Side-chain changes in a nanobody designed against a response regulator receiver protein

The starting design was a 113-residue nanobody (VHH) modelled against a response regulator receiver protein from Thermodesulfobacteriota, where it lay across a surface of helices and the strand and loops between them. All structures, and every verdict on whether a change strengthened or weakened binding, were computed rather than measured.

Target sequence: MTIHVLLVDDEVDFVQTLAERLRIRGMTVDTAHDGEHALQIVNDCGASVMVLDLRLPGMDGLEVLRHVRKQCPRMQVIMLTGHGGRKDEDSARVIGAYEYLNKPVDISQLSEVIAAAAEEAALQGAE

Starting design: DVQLVESGGGLVQPGGSLRLSCAASESGVRLGNMAWYRQGPGEQRELVAVINTLGSTYYADSVKGRFTISRDNAKNMVYLLMSNLRPEDTAVYYCNRFLGTPWGQGTQVTVSS

Computed backbone of the complex, before any changes:
């Protein structure tokens, strides 16, 4: 099963580099640079995993997370941010984030977490 | 069809320790991201701790440093080791898939002198 990942982060060069590395690892990757674009992509619930930055232009990453939990509850969200504090992690975990990671992150570690999250998404779909 | 059974609760004095267990009633069932919750008298159920299949953990601030969640994937077991218990930890404790339903009966923990 091919893992479909949505990367949401306003740092374009970071997103492009990360997307390429994940695609080499066999993943299908879509990208968004702000919350509104991310939510447009989420509408079809096609991705199994979202990697989501907490700080986005014009929209709090927690708001995106809340939307995903309502609209696509099987999609697993990994927070990946360089700017969060404990309150942000607490909120993300209570809302339902699969994992909370701080930048910088090793690509092998991130890939492992993405694969585990994709298994969780599949498990919820299988019931 | 996954049923989870909590056990290990009881009456303990402040400062004491308890180890809660959570077992799937059926073997061979895959347990994903797992959590312990608790509900005190007259309160809403609250998240206590989370553990994913890679062993990464999260703890609510009220229990961090005192409680330890762990899992044994081979046995489909999840545990909550509670140390330095306080009266405010008195609650029914529930194990479930993270954000999962339905709820089991839970196990009562009472911390009283």
């Amino acid at each position: 099963m091919t893992i479909h990942v949505l990367l949401v982060d306003d740092e374009v060069d970071f997103v492009q580099t990360l997307a390429e590395r994940l695609r080499i690892r066999g993943m299908t990757v879509d990208t968004a640079h702000d919350g509104e674009h991310a939510l447009q992509i989420v509408n079809d619930c096609g991705a199994s995993v979202m990697v989501l930055d907490l700080r986005l232009p014009g929209m709090d990453g927690l708001e995106v997370l809340r939307h995903v939990r309502k609209q696509c509850p099987r999609m697993q969200v990994i927070m990946l941010t360089g700017h969060g504090g404990r309150k942000d992690e607490d909120s993300a975990r209570v809302i339902g984030a699969y994992e909370y990671l701080n930048k910088p992150v090793d690509i092998s570690q991130l890939s492992e977490v993405i694969a585990a999250a994709a298994e969780e998404a599949a498990l919820q779909g299988a019931e | 069809d996954v049923q989870l059974v909590e056990s290990g609760g009881g009456l303990v004095q402040p400062g004491g320790s308890l180890r809660l267990s959570c077992a799937a009633s059926e073997s061979g069932v895959r347990l994903g991201n797992m959590a312990w919750y608790r509900q005190g008298p007259g309160e809403q159920r609250e998240l206590v701790a989370v553990i994913n299949t890679l062993g990464s953990t999260y703890y609510a601030d009220s229990v961090k440093g005192r409680f330890t969640i762990s899992r044994d994937n081979a046995k489909n077991m999840v545990y909550l080791l509670m140390s330095n218990l306080r009266p405010e930890d008195t609650a029914v404790y529930y194990c479930n898939r993270f954000l999962g339903t339905p709820w089991g009966q839970g196990t009562q923990v009472t911390v009283s002198s």

Residues are numbered sequentially along each chain, not by an antibody scheme. In the binder's CDR2, N52 rested on target Y98, L54 lay against target E112, V113 and A116, S56 hydrogen-bonded to target E99, and Y58 met target D90 and R93. In CDR1, R30 formed a salt bridge with target E119, while N33 contacted target Y98 and E120. In CDR3, F98 and L99 both touched target G96, and L99 also reached target R69. Framework residue D61 paired with target R86. Each variant was made from the running best, initially this design, and compared with it.

With Y58N in place, predicted binding fell sharply. The CDR2 tyrosine had hydrogen-bonded to target D90 and lain against both D90 and R93, whereas the variant could not be placed reliably. Asparagine can form hydrogen bonds, but it probably lacked the reach and broad face of the ring.

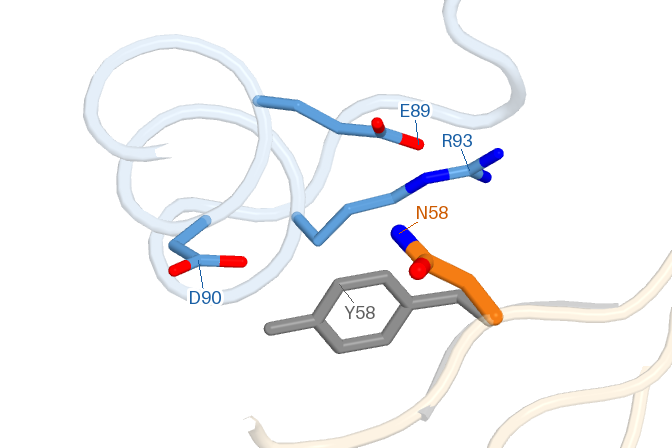
Y58N laid onto the earlier design's pose, with the old side chain gray, the new one orange, and target E89, D90 and R93 blue. The close-ups each come from a single predicted structure, whose polar contacts are dashed; the discussion ignores those that don't recur across predictions.

The model suggested that T53Y, also in CDR2, left affinity far lower than before. Threonine had only grazed target Y98 and A116, and with tyrosine no dependable binding arrangement emerged. A large ring may have been hard to accommodate there.

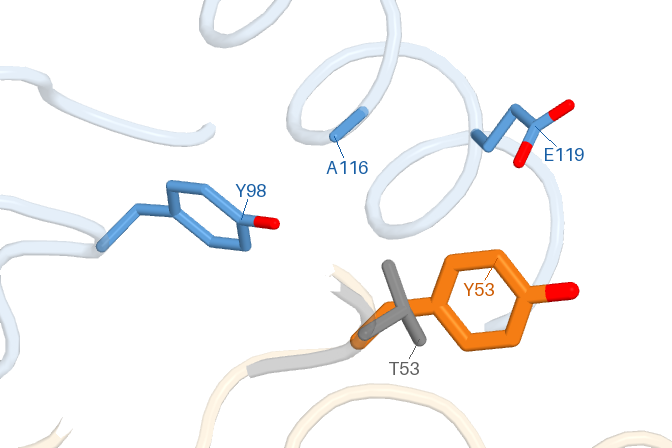
T53Y laid onto the earlier pose, beside target Y98, A116 and E119.

The computed consequence of Y58V for complex formation was a large loss. The variant had no convincing position on the target. Valine is short and has no hydroxyl, so it presumably could replace neither the hydrogen bond to target D90 nor the ring's contact with R93.

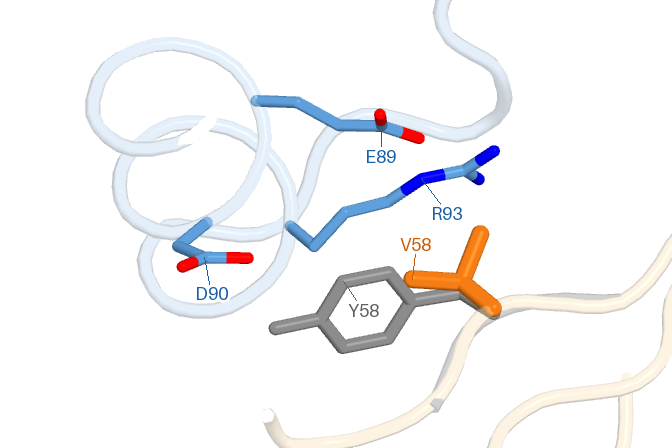
Y58V laid onto the earlier pose, beside target E89, D90 and R93.

When R97N was put into the binder's CDR3, predicted affinity rose, and this variant became the running best. Arginine had only brushed target L123, and asparagine made no lasting target contact, so the benefit was probably indirect. Binder R30 switched its salt bridge from target E119 to E120 and settled against L123, and binder N52 gained a hydrogen bond to the backbone of target Y98, although binder L99 left target G96. Removing a long, charged side chain may have let the loops seat differently.

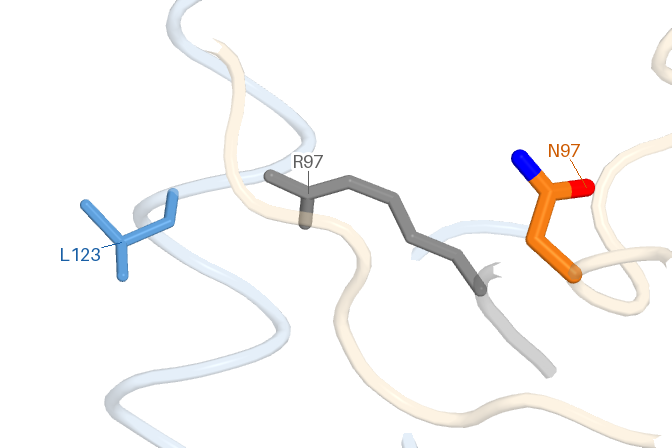
R97N, shown with target L123.

The Y58W change was predicted to hurt binding. In the running best, the tyrosine lay against target R86, E89, D90 and R93. Tryptophan kept most of this, including a hydrogen bond to D90, but lost R86, and binder L47 lost its contact with target R93. An aromatic hydrogen-bond donor thus seemed to preserve the binding arrangement, though the larger ring apparently fitted less well.

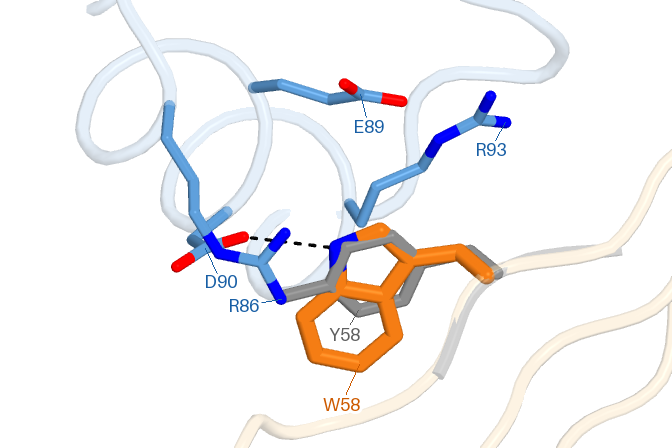
Y58W, shown with target R86, E89, D90 and R93.

As a variant of the running best, which now carried N97, T53Y was a far weaker binder in the model. Here threonine had hydrogen-bonded to target Y98, which tyrosine merely skimmed. Binder N52 lost its bond to the target Y98 backbone, binder L54 left target V113, and binder R30 returned from target E120 to E119. The added bulk appeared to unsettle the neighbouring contacts too.

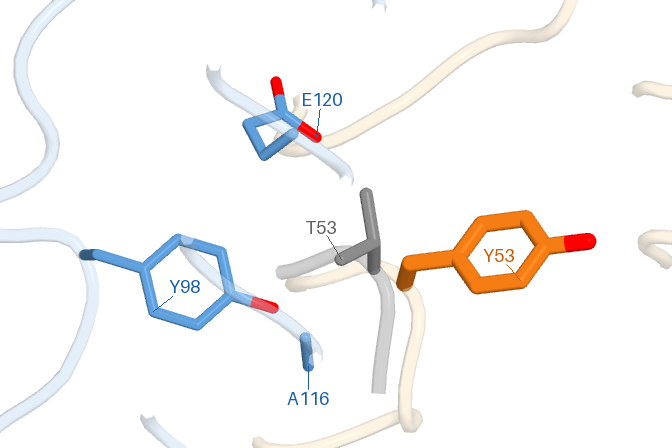
T53Y, shown with target Y98, A116 and E120.

With N52R in place in CDR2, modelled binding dropped steeply. Asparagine had rested on target Y98 and bonded to its backbone, but the arginine variant yielded no trustworthy complex. Despite acidic target residues nearby, arginine was probably too long for a position so close to the target's main chain.

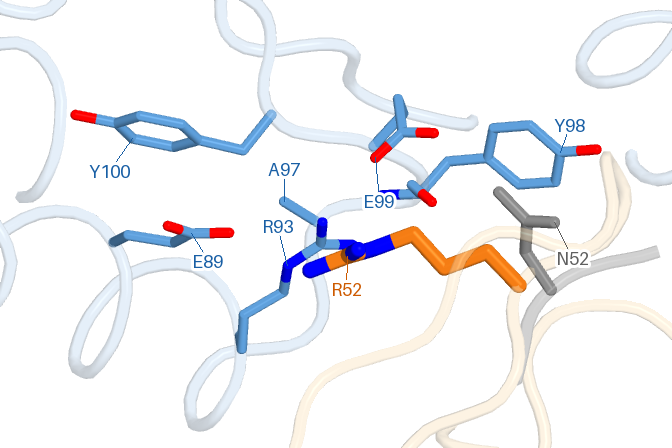
N52R laid onto the earlier pose, beside target E89, R93, A97, Y98, E99 and Y100.

The model indicated that Y58A left affinity much lower than before, and it could not place the variant with confidence. Alanine removed both the ring that had covered target R86, E89, D90 and R93 and the hydroxyl available to D90. Since so small a residue is unlikely to clash, lost contact was the likelier cause.

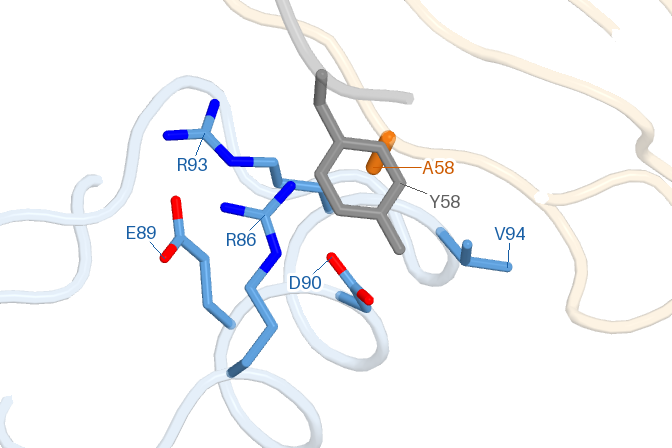
Y58A, shown with target R86, E89, D90, R93 and V94.

For R30F, in CDR1, the predicted effect on complex formation was a loss. Phenylalanine kept the contact that arginine had made with target L123 but could not form its salt bridge with E120. Nonpolar contact alone apparently did not make up for the charge pair.

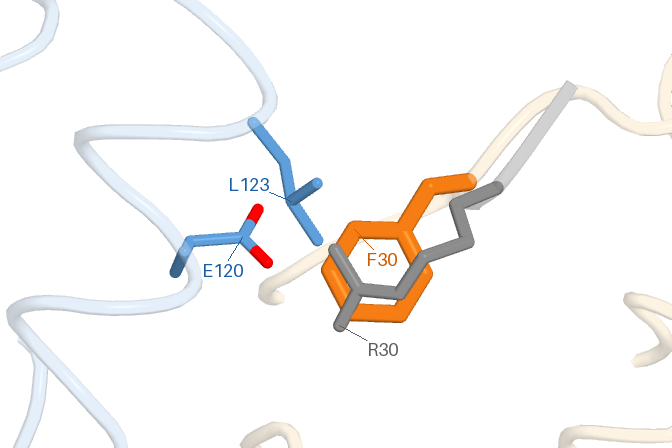
R30F, shown with target E120 and L123.

When L99D was introduced into CDR3, computed affinity fell. Like leucine, aspartate lay against target Q124, but it also brought a negative charge close to target E127. Repulsion, together with the loss of nonpolar surface, plausibly explained the decline.

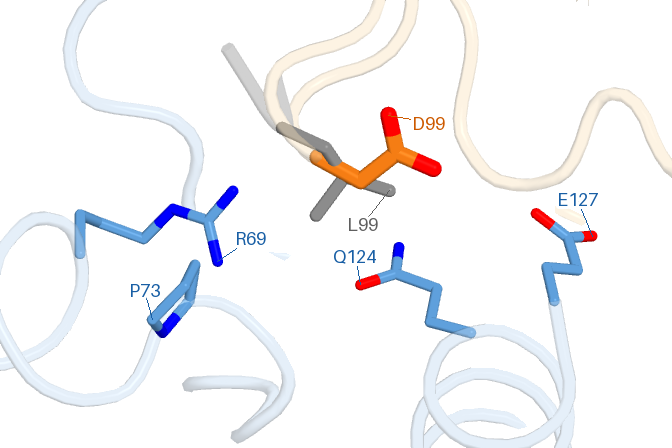
L99D, shown with target R69, P73, Q124 and E127.

The G32Y change in CDR1 severely hurt predicted binding. Glycine had made only glancing contact with target E120, and the variant found no well-defined placement. The contacts did not explain so large an effect, though the loop may have needed glycine's small size or backbone freedom.

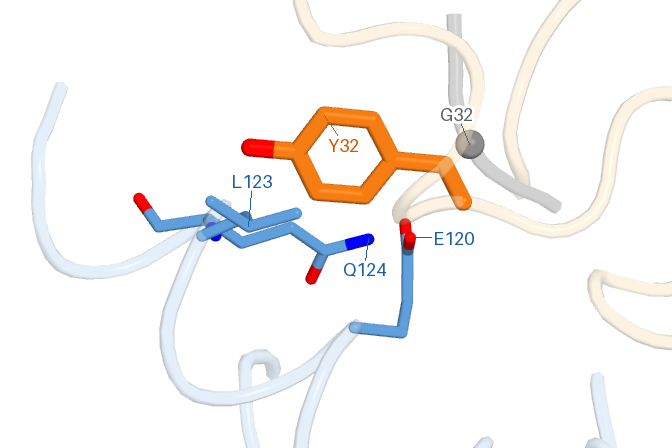
G32Y laid onto the earlier pose, beside target E120, L123 and Q124.

Compared with the running best, Y58T was expected to be a much weaker binder. No reliable complex replaced the one in which tyrosine had lain along the target helix from R86 to R93. Threonine retains a hydroxyl, but probably held it too near the backbone to reach target D90, and it offers no ring.

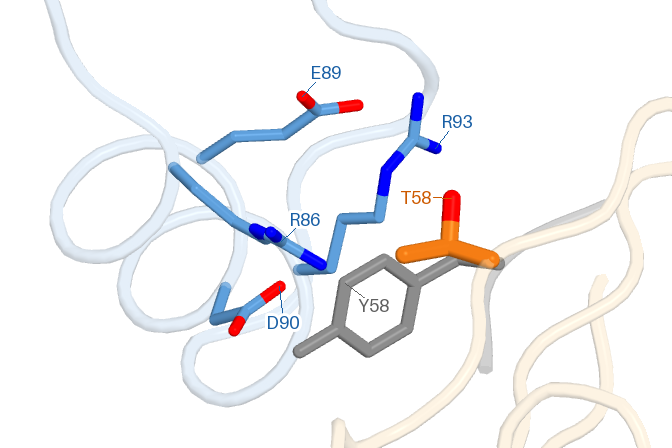
Y58T, shown with target R86, E89, D90 and R93.

With F98I in place in CDR3, predicted binding fell. Isoleucine preserved both the backbone hydrogen bond to target R69 and the contact with G96. Elsewhere, however, binder R30 lost its hold on target E120 and L123, and binder N52 lost its bond to the target Y98 backbone. The phenyl ring may therefore have helped to position the other loops.

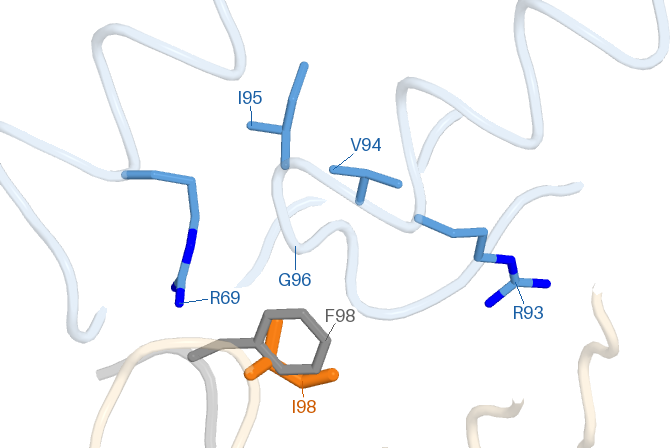
F98I, shown with target R69, R93, V94, I95 and G96.

The model suggested that N52Y left affinity far below that of the running best. Where asparagine had fitted against target Y98 and its backbone, tyrosine gave no credible arrangement. As with arginine, the side chain was probably unable to reproduce that short-range geometry.

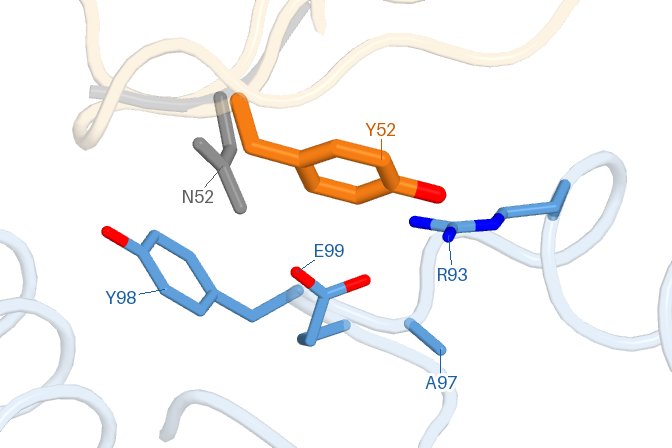
N52Y laid onto the earlier pose, beside target R93, A97, Y98 and E99.

The modelled consequence of N52D was a large loss of binding, with the variant's placement left uncertain. Aspartate is about the size of asparagine, so bulk alone could not account for this position's sensitivity. It exchanges the amide's hydrogen-bond donor for a negative charge, which may have broken the bond to the target Y98 backbone and repelled target E99.

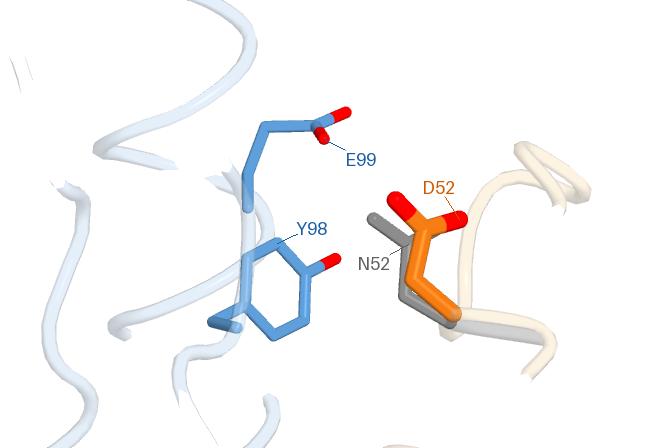
N52D laid onto the earlier pose, beside target Y98 and E99.

When R30M was put into the binder, predicted affinity declined. Methionine, although long and flexible, kept neither the salt bridge with target E120 nor steady contact with L123. Together with R30F, this suggested that positive charge was useful beside this acidic helix.

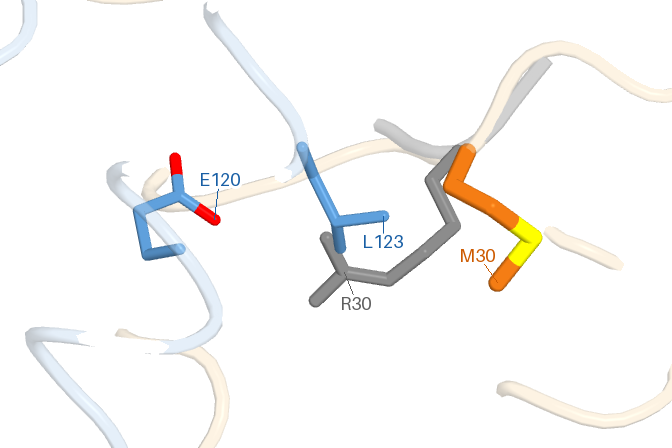
R30M, shown with target E120 and L123.

The L99Y change helped predicted binding and was carried forward. Leucine had touched only target Q124, whereas tyrosine lay against R69, E120 and Q124 and hydrogen-bonded to Q76 and E120. Binder R30 lost its salt bridge with target E120, but the new contacts apparently outweighed this. A ring tipped with a hydroxyl seemed well suited to a patch of long polar side chains.

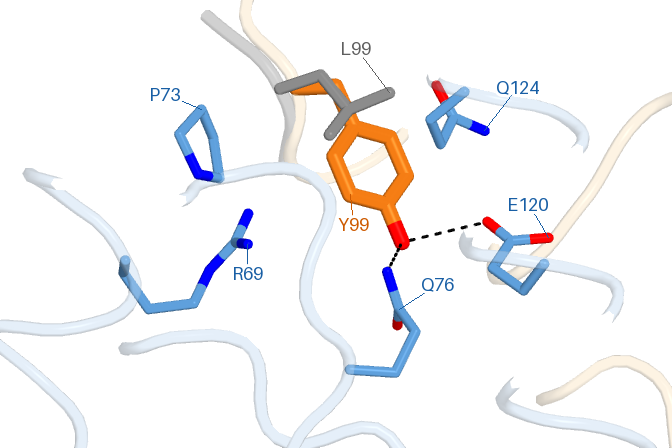
L99Y, shown with target R69, P73, Q76, E120 and Q124.

The best design overall combined R97N and L99Y. It was predicted to bind far better than the starting design, and its interface was modelled with confidence.

Final design: DVQLVESGGGLVQPGGSLRLSCAASESGVRLGNMAWYRQGPGEQRELVAVINTLGSTYYADSVKGRFTISRDNAKNMVYLLMSNLRPEDTAVYYCNNFYGTPWGQGTQVTVSS

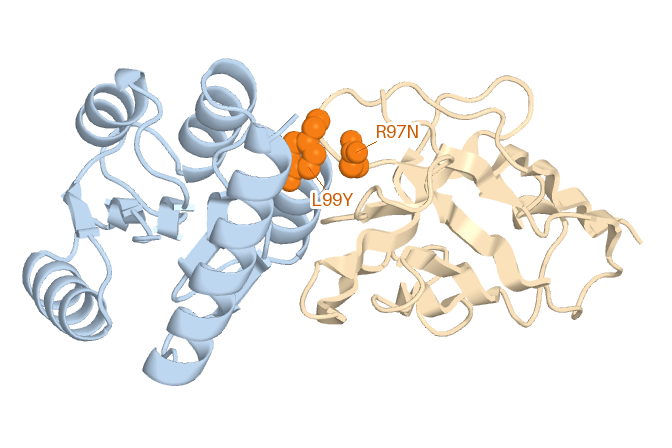
The whole final complex, with the target pale blue, the binder pale orange, and the side chains changed by R97N and L99Y as orange spheres.

For this target, the predictions favored a binder anchored by CDR2. That meant tyrosine at position 58, covering the target helix from R86 to R93 and bonding to D90; the small neutral amide of N52, bonding to target E99 and the Y98 backbone; and a compact, hydrogen-bonding threonine at 53. Binder L47 and L54 added nonpolar contact with target V94, V113 and A116, and binder S56 and D61 added polar contacts, although none of these was varied.

In the other loops, the predictions favored asparagine over arginine at binder position 97, phenylalanine over isoleucine at 98, a hydrogen-bonding aromatic at 99, and arginine at 30, though that preference was tested only before Y99 engaged target E120. They argued against bulky rings at 32 and 53, negative charge at 52 and 99, large side chains at 52, and every replacement tried for Y58, especially the small ones.